# Shaping a minibinder against a JAB domain protein

The target is a JAB domain-containing protein from Marinobacter, possibly a single domain of a longer chain. The site has three parts: a helix bearing both nonpolar side chains and arginines, a long loop rich in aromatic and other greasy residues, and a small neighboring loop.

Target sequence: MTETVWIQESVRADLLRYRTEVFPLETGGILLGYTSENNNIRHWVITAAAGPGELAKHGRYRFTPDDDHHISEAKRHYHQTGGLEYYIGDWHTHPNGSCLPSVLDRVTLYRNARRSDHLGFHSLMLIIGGEFEAADYGAYIHAWSPNVFRIMRKSRTLKPRFFK

Starting binder, 74 residues: LKKAEKAIKELFDPEDSDAVIEIVQLLKSPKGRAQVKRVISLLKEMVKDPDFSKKEKKNARKLIKVLEEALKED

Predicted starting complex, target first:
Amino acid sequence: MTETVWIQESVRADLLRYRTEVFPLETGGILLGYTSENNNIRHWVITAAAGPGELAKHGRYRFTPDDDHHISEAKRHYHQTGGLEYYIGDWHTHPNGSCLPSVLDRVTLYRNARRSDHLGFHSLMLIIGGEFEAADYGAYIHAWSPNVFRIMRKSRTLKPRFFK
Amino acid sequence: LKKAEKAIKELFDPEDSDAVIEIVQLLKSPKGRAQVKRVISLLKEMVKDPDFSKKEKKNARKLIKVLEEALKED
């Protein structure tokens, strides 16, 4: 099974705006969209992103999200799209850093996959690194299985593709 | 440090040397030790979560104990 990540250009613009607003502090949020499968390729299609929320806490090396904001935004988007688009993952930034996931990010990705029965126990994480004017993207997908207790290795970076 | 390596290899993925190496390196600096404390906090959340199996929780508790002990050794 091959995994491919797609980001709508309007979402790319939103992500960059969120990143710029608090740079060089970390920020993040959730990813909304859908998955589809064709010819042993799973497509993760990101069609919206929610920002951090008003109660989020931003630091140079940490980010604490506004969970109530994200729950509300996911519900609103699901209803507005007639159930066609839903929560599919999380995003956050590494200002002036690599787009590689930390150990904490990889454990979070494992927990998220374990809890994502609506996605077949798969979880998506998008990390936006790089300097202020040169964002660098890395996407990570973890598949949880009852017989394999494996934290995802940081060397498995997917580069998302952008579409209109 | 070697106790933490063994506990990580036994509890989550004995073949994930990248995670083991990274945690060992994190324990060598104050910034890295702060991140280990955040990993411990996440593991403690998992222990309380009813969606996780008894085996997963047992493994998480063992790792928490080893990491907390490693934080005290410096």

Nothing here is measured: the structures are models, and each effect on binding comes from a computed interface score. Every mutant is a change to the binder, made on and compared with the current lead, which at first is the starting design.

## Glutamate in place of Gln35

Gln35, in the binder's third helix, only grazes target Ser102, Val103 and Leu104. What happens with glutamate in its place?

Result: Predicted affinity is higher, and this mutant becomes the current lead. Glu35 packs against Leu104 and hydrogen-bonds to the backbone of Val103 and Leu104. These residues begin the target helix, where free backbone NH groups probably favor a carboxylate over an amide.

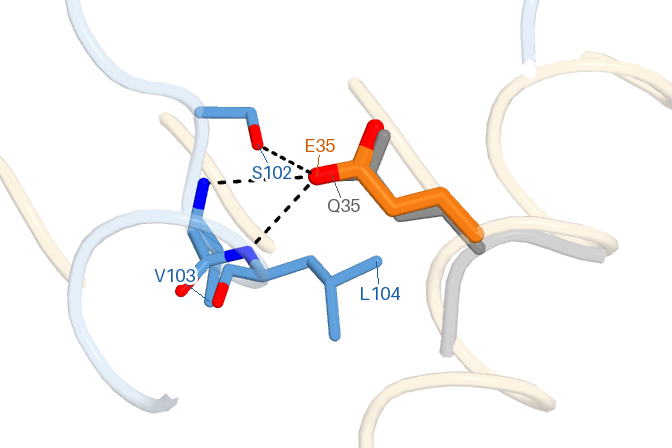
Glutamate (orange) in place of Gln35 (gray), with target Ser102, Val103 and Leu104 (blue). Throughout, dashed lines are the polar contacts of just the one model drawn; only those that persist from model to model count as bonds in the text.

## Lysine in place of Arg38

One turn along, binder Arg38 rests against target Leu104. How does lysine compare?

Result: The score is about level, so Arg38 stays. Lysine makes the same contact, suggesting that either long side chain supplies the carbon surface Leu104 needs.

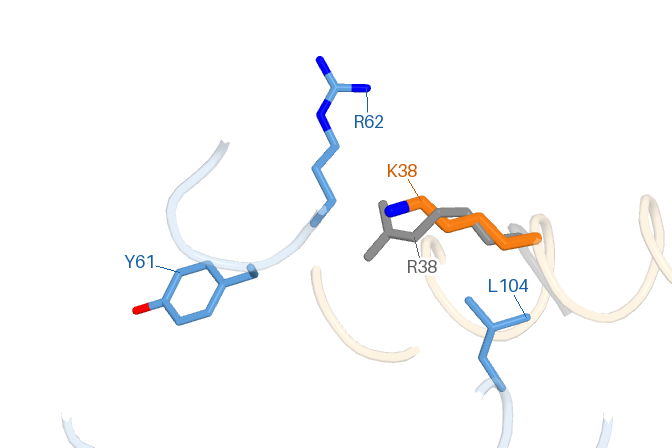
Lysine in place of Arg38, with target Tyr61, Arg62 and Leu104.

## Leucine in place of Lys9

Lys9, in the binder's first helix, has no lasting contact with the target. Does leucine there make a difference?

Result: The mutant is inferior by the score and is dropped. Leu9 makes no lasting contact either. Elsewhere, binder Leu11 and Phe12 reach target Phe149 and one salt bridge gives way to another, so the contacts offer no clear explanation.

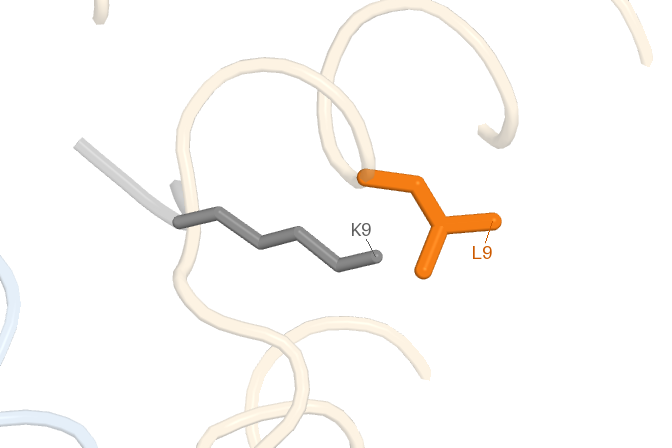
Leucine in place of Lys9, with the earlier binder overlaid on the new pose and no target residue near enough to show.

## Glutamate in place of Phe12

Phe12, in the loop after the binder's first helix, lies against target Met152. What does glutamate do here?

Result: Predicted affinity is much lower, and Phe12 is kept. Glu12 finds no steady partner, and the salt bridge from binder Asp18 to target Lys154 disappears. A carboxylate is probably a poor substitute for a ring beside methionine's greasy side chain.

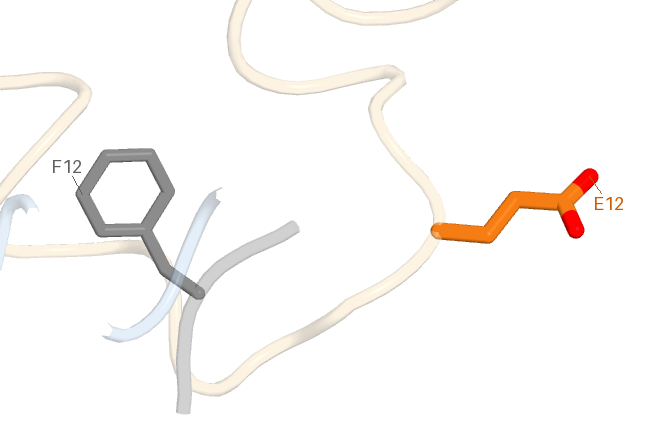
Glutamate in place of Phe12, with the earlier binder overlaid on the new pose and no target residue in drawing range.

## Leucine in place of Ala60

Ala60, in the binder's fourth helix, makes no consistent contact with the target. What follows from putting leucine there?

Result: The change is predicted to strengthen binding greatly, giving a new lead. Leu60 packs against target Val148, likely burying nonpolar surface that alanine cannot reach. Binder Leu11 and Phe12 also meet target Phe149, and Glu15 pairs with target Arg153. Those three contacts appear in the leucine 9 mutant too, which points to the Val148 packing as the likelier cause.

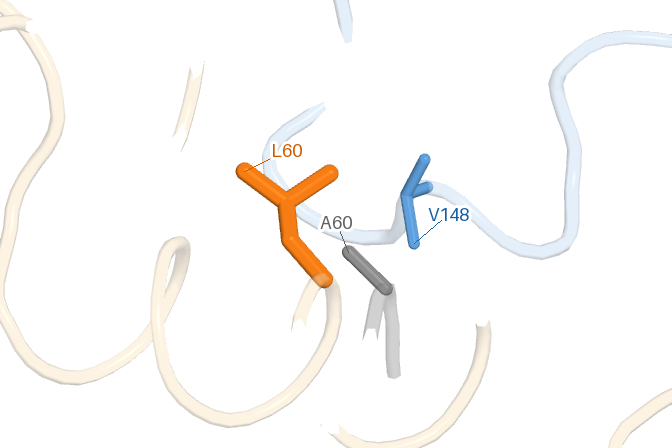
Leucine in place of Ala60, with target Val148.

## Aspartate in place of Asn59

Next door, binder Asn59 leans on target Phe149. How does aspartate, similar in shape but charged, fare?

Result: This mutant is superior by the score and takes over as the current lead. Asp59 touches both Val148 and Phe149, and binder Glu56 now reaches Val148. The helix may sit more snugly against the target loop, although no new salt bridge explains why the charge should help.

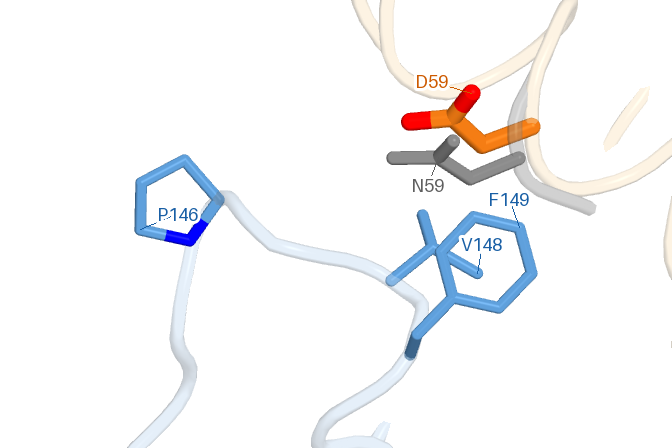
Aspartate in place of Asn59, with target Pro146, Val148 and Phe149.

## Glutamate in place of Asp16

Binder Asp16, a loop residue, packs against target Arg153 and forms a salt bridge with it. What comes of lengthening it to glutamate?

Result: Predicted affinity is essentially unchanged, and Asp16 remains. Glu16 lies against target Arg150 and Arg153, trading the salt bridge for a hydrogen bond to the Arg153 backbone. Either acid seems to suit this positively charged stretch.

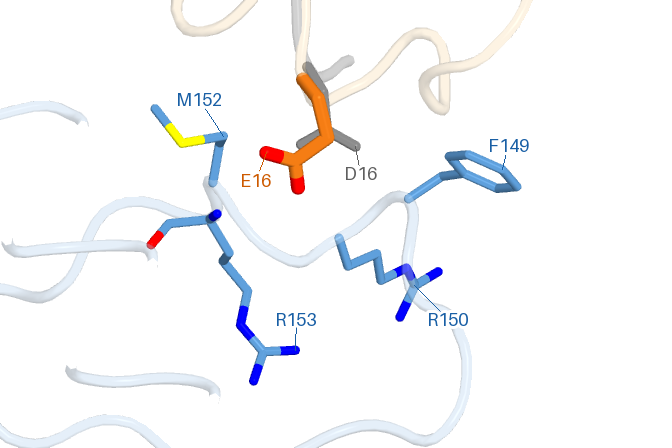
Glutamate in place of Asp16, with target Phe149, Arg150, Met152 and Arg153.

## Tyrosine in place of Phe52

Phe52, in the loop before the binder's fourth helix, packs against target Arg114. Does tyrosine's extra hydroxyl matter?

Result: The score hardly moves, so the lead stands. Tyr52 rests on Arg114 too, and its hydroxyl apparently finds no useful partner.

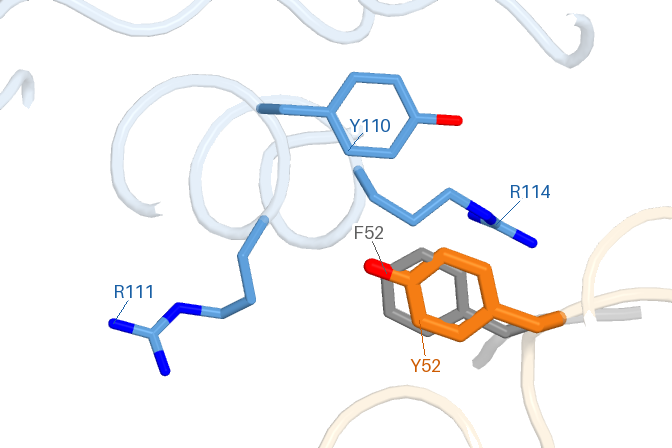
Tyrosine in place of Phe52, with target Tyr110, Arg111 and Arg114.

## Glutamine in place of Phe52

What if the binder's ring against target Arg114 gives way to glutamine?

Result: Binding is predicted to be about the same, and Phe52 stays. Gln52 only brushes Arg114, which suggests that the ring's packing contributes little.

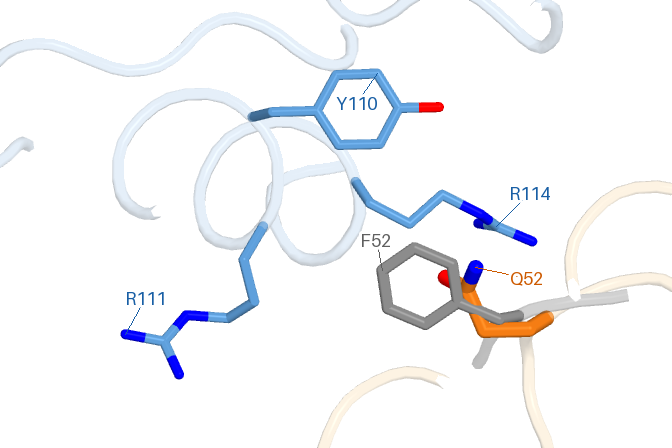
Glutamine in place of Phe52, with target Tyr110, Arg111 and Arg114.

## Arginine in place of Val39

Val39, in the binder's third helix, nestles against target Val103 and Leu104. What is the effect of arginine here?

Result: The mutant is far inferior by the score and is discarded. Arg39 comes close to target Arg106, a like charge, and the binder shifts position. Binder Leu26 loses its packing on Val103, and Glu35 its hydrogen bond to that residue. Bulk and repulsion probably both disturb a spot suited to a compact nonpolar group.

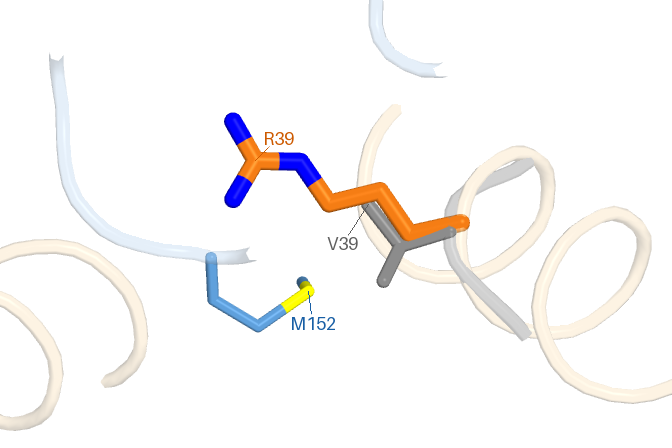
Arginine in place of Val39, with the earlier binder overlaid on the new pose and target Met152 shown.

## Glutamate in place of Phe52

Binder Phe52 still lies against the positively charged target Arg114. How does glutamate do in that position?

Result: Predicted affinity is lower, so the change is not kept. Glu52 packs on Arg114 and even forms a salt bridge with it. Since tyrosine and glutamine are tolerated, the charge may be the problem, perhaps because the binder already has Asp49, Asp51 and Glu56 nearby.

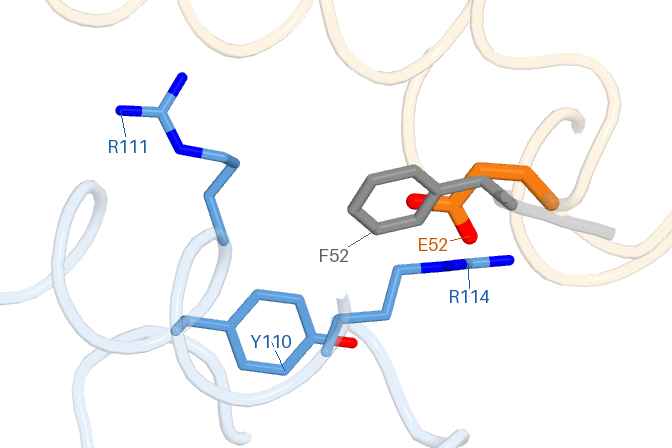
Glutamate in place of Phe52, with target Tyr110, Arg111 and Arg114.

## Isoleucine in place of Lys31

Lys31, early in the binder's third helix, lies against target Tyr61 in the small loop. What does isoleucine do instead?

Result: There is no appreciable difference in predicted affinity, and Lys31 is retained. Ile31 has no steady target contact, so the touch on Tyr61 looks dispensable.

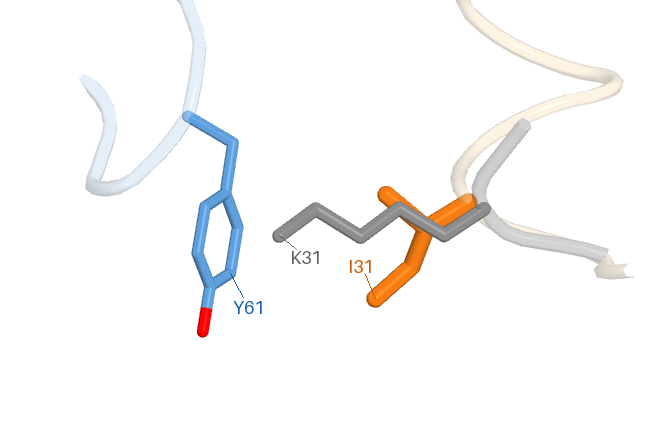
Isoleucine in place of Lys31, with target Tyr61.

## Glycine in place of Leu63

Leu63, in the binder's fourth helix, makes only glancing contact with target Phe149 and Ile151. What happens when glycine replaces it?

Result: The change is predicted to weaken binding sharply and is set aside. Gly63 still skims Phe149, but binder Glu56 loses target Val148 and Asp59 loses Phe149. Glycine favors helices poorly and leaves a gap, so leucine probably supports the helix that presents those neighbors.

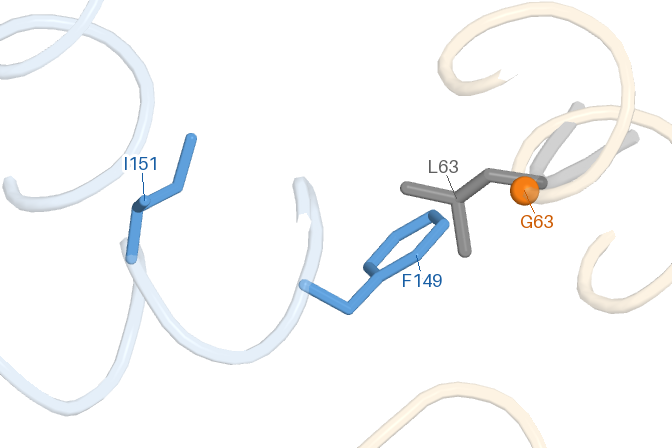
Glycine in place of Leu63, with target Phe149 and Ile151.

## Tyrosine in place of Asp16

Binder Asp16 has its packing and salt bridge with target Arg153. How does tyrosine compare?

Result: By the score this mutant is inferior, and Asp16 stays. Tyr16 packs against target Arg150 and Arg153 and hydrogen-bonds to Arg150, but the salt bridge is gone. Glutamate also loses that bridge, at no evident cost, so what matters may be a negative charge near the arginines more than one particular pairing.

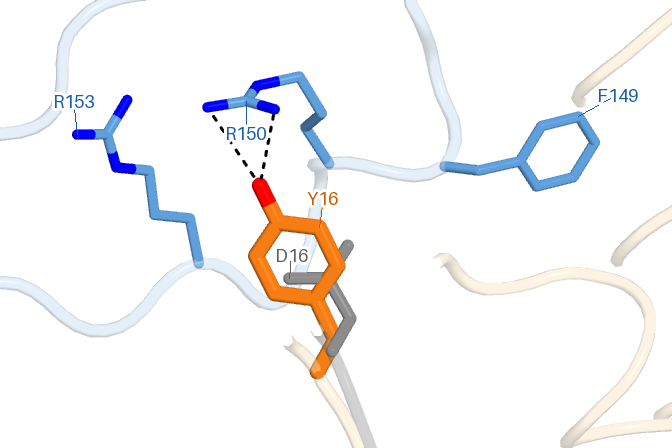
Tyrosine in place of Asp16, with target Phe149, Arg150 and Arg153.

## Asparagine in place of Leu42

Leu42, in the binder's third helix, fits against target Leu104, Val107, Thr108 and Arg111. What does asparagine, similar in size but polar, do there?

Result: Predicted affinity is lower, and the lead keeps Leu42. Asn42 still touches Val107 and hydrogen-bonds to Arg111, but it loses Leu104 and Thr108, while binder Glu45 loses its salt bridge to Arg111. The new hydrogen bond probably cannot repay the lost nonpolar packing.

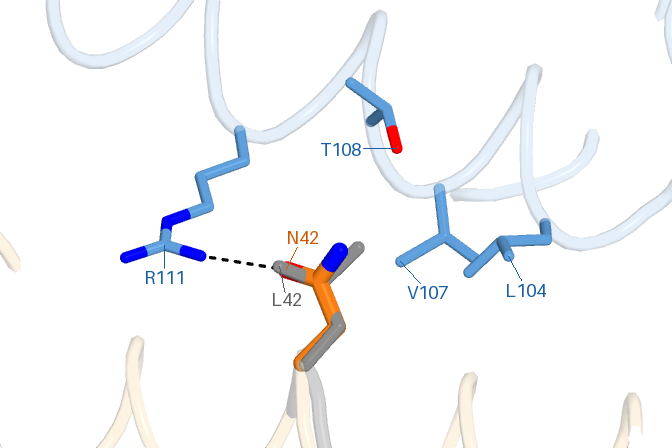
Asparagine in place of Leu42, with target Leu104, Val107, Thr108 and Arg111.

## Leucine in place of Met46

A turn further on, binder Met46 packs against target Tyr110 and Arg111. How does leucine, also nonpolar, perform?

Result: The change is predicted to weaken binding, so Met46 remains. Leu46 touches the same two residues, and contacts alone do not settle the cause. Methionine's flexible, unbranched chain may simply fit better.

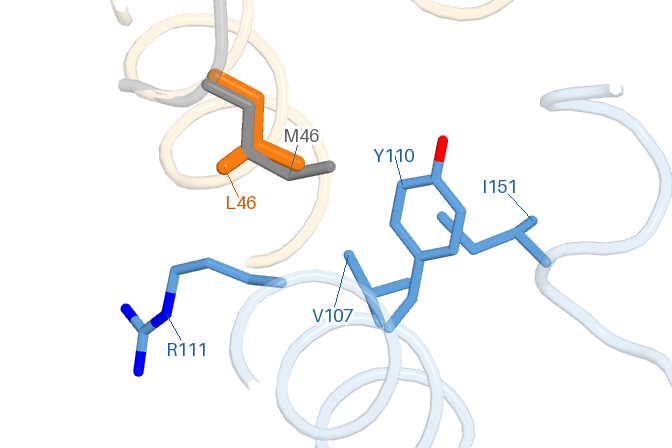
Leucine in place of Met46, with target Val107, Tyr110, Arg111 and Ile151.

## Aspartate in place of Met46

And what about aspartate in place of binder Met46, where it meets target Tyr110 and Arg111?

Result: Predicted affinity is far lower, and the lead is unchanged. Asp46 forms salt bridges with target Arg111 and Arg115 but loses Tyr110, and binder Leu42 comes away from target Val107 and Thr108. Taken with leucine, this suggests the position needs both reach and nonpolar character.

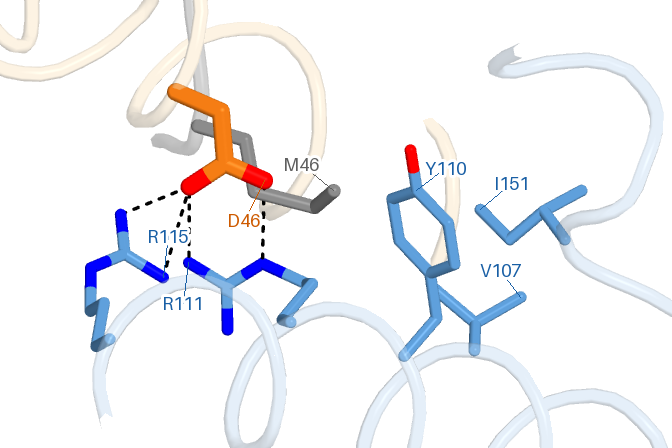
Aspartate in place of Met46, with target Val107, Tyr110, Arg111, Arg115 and Ile151.

## The best design

The best design carries three changes: glutamate in place of Gln35, aspartate in place of Asn59 and leucine in place of Ala60. It is far superior to the start by the score, and its interface is predicted with confidence.

Final sequence: LKKAEKAIKELFDPEDSDAVIEIVQLLKSPKGRAEVKRVISLLKEMVKDPDFSKKEKKDLRKLIKVLEEALKED

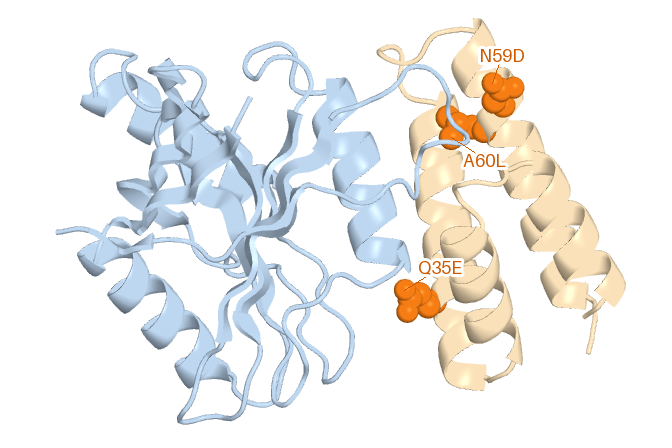
The whole final complex, with the target pale blue, the binder pale orange and the changed side chains as orange spheres.

## What this target wants from a binder

Along the target helix, the predictions favor a nonpolar ridge on the binder: compact Val39 against Val103 and Leu104, Leu42 across the middle, and flexible Met46 against Tyr110 and Arg111. Glutamate at binder position 35 suits the exposed backbone where that helix begins.

At the target's long loop, they favor binder Leu60 on Val148, Asp59 beside Val148 and Phe149, and Phe12 against Phe149 and Met152, with Leu63 as likely support. Either acid serves at binder position 16, near the loop's arginines. Binder positions 31, 38 and 52 allow some variation.

The predictions argue against charged or polar replacements at binder positions 12, 39, 42 and 46, glycine at 63, tyrosine at 16 and, for unclear reasons, leucine at 9. They also caution against adding an acid merely because a target arginine is close: at binder positions 46 and 52, new salt bridges come with lower predicted affinity.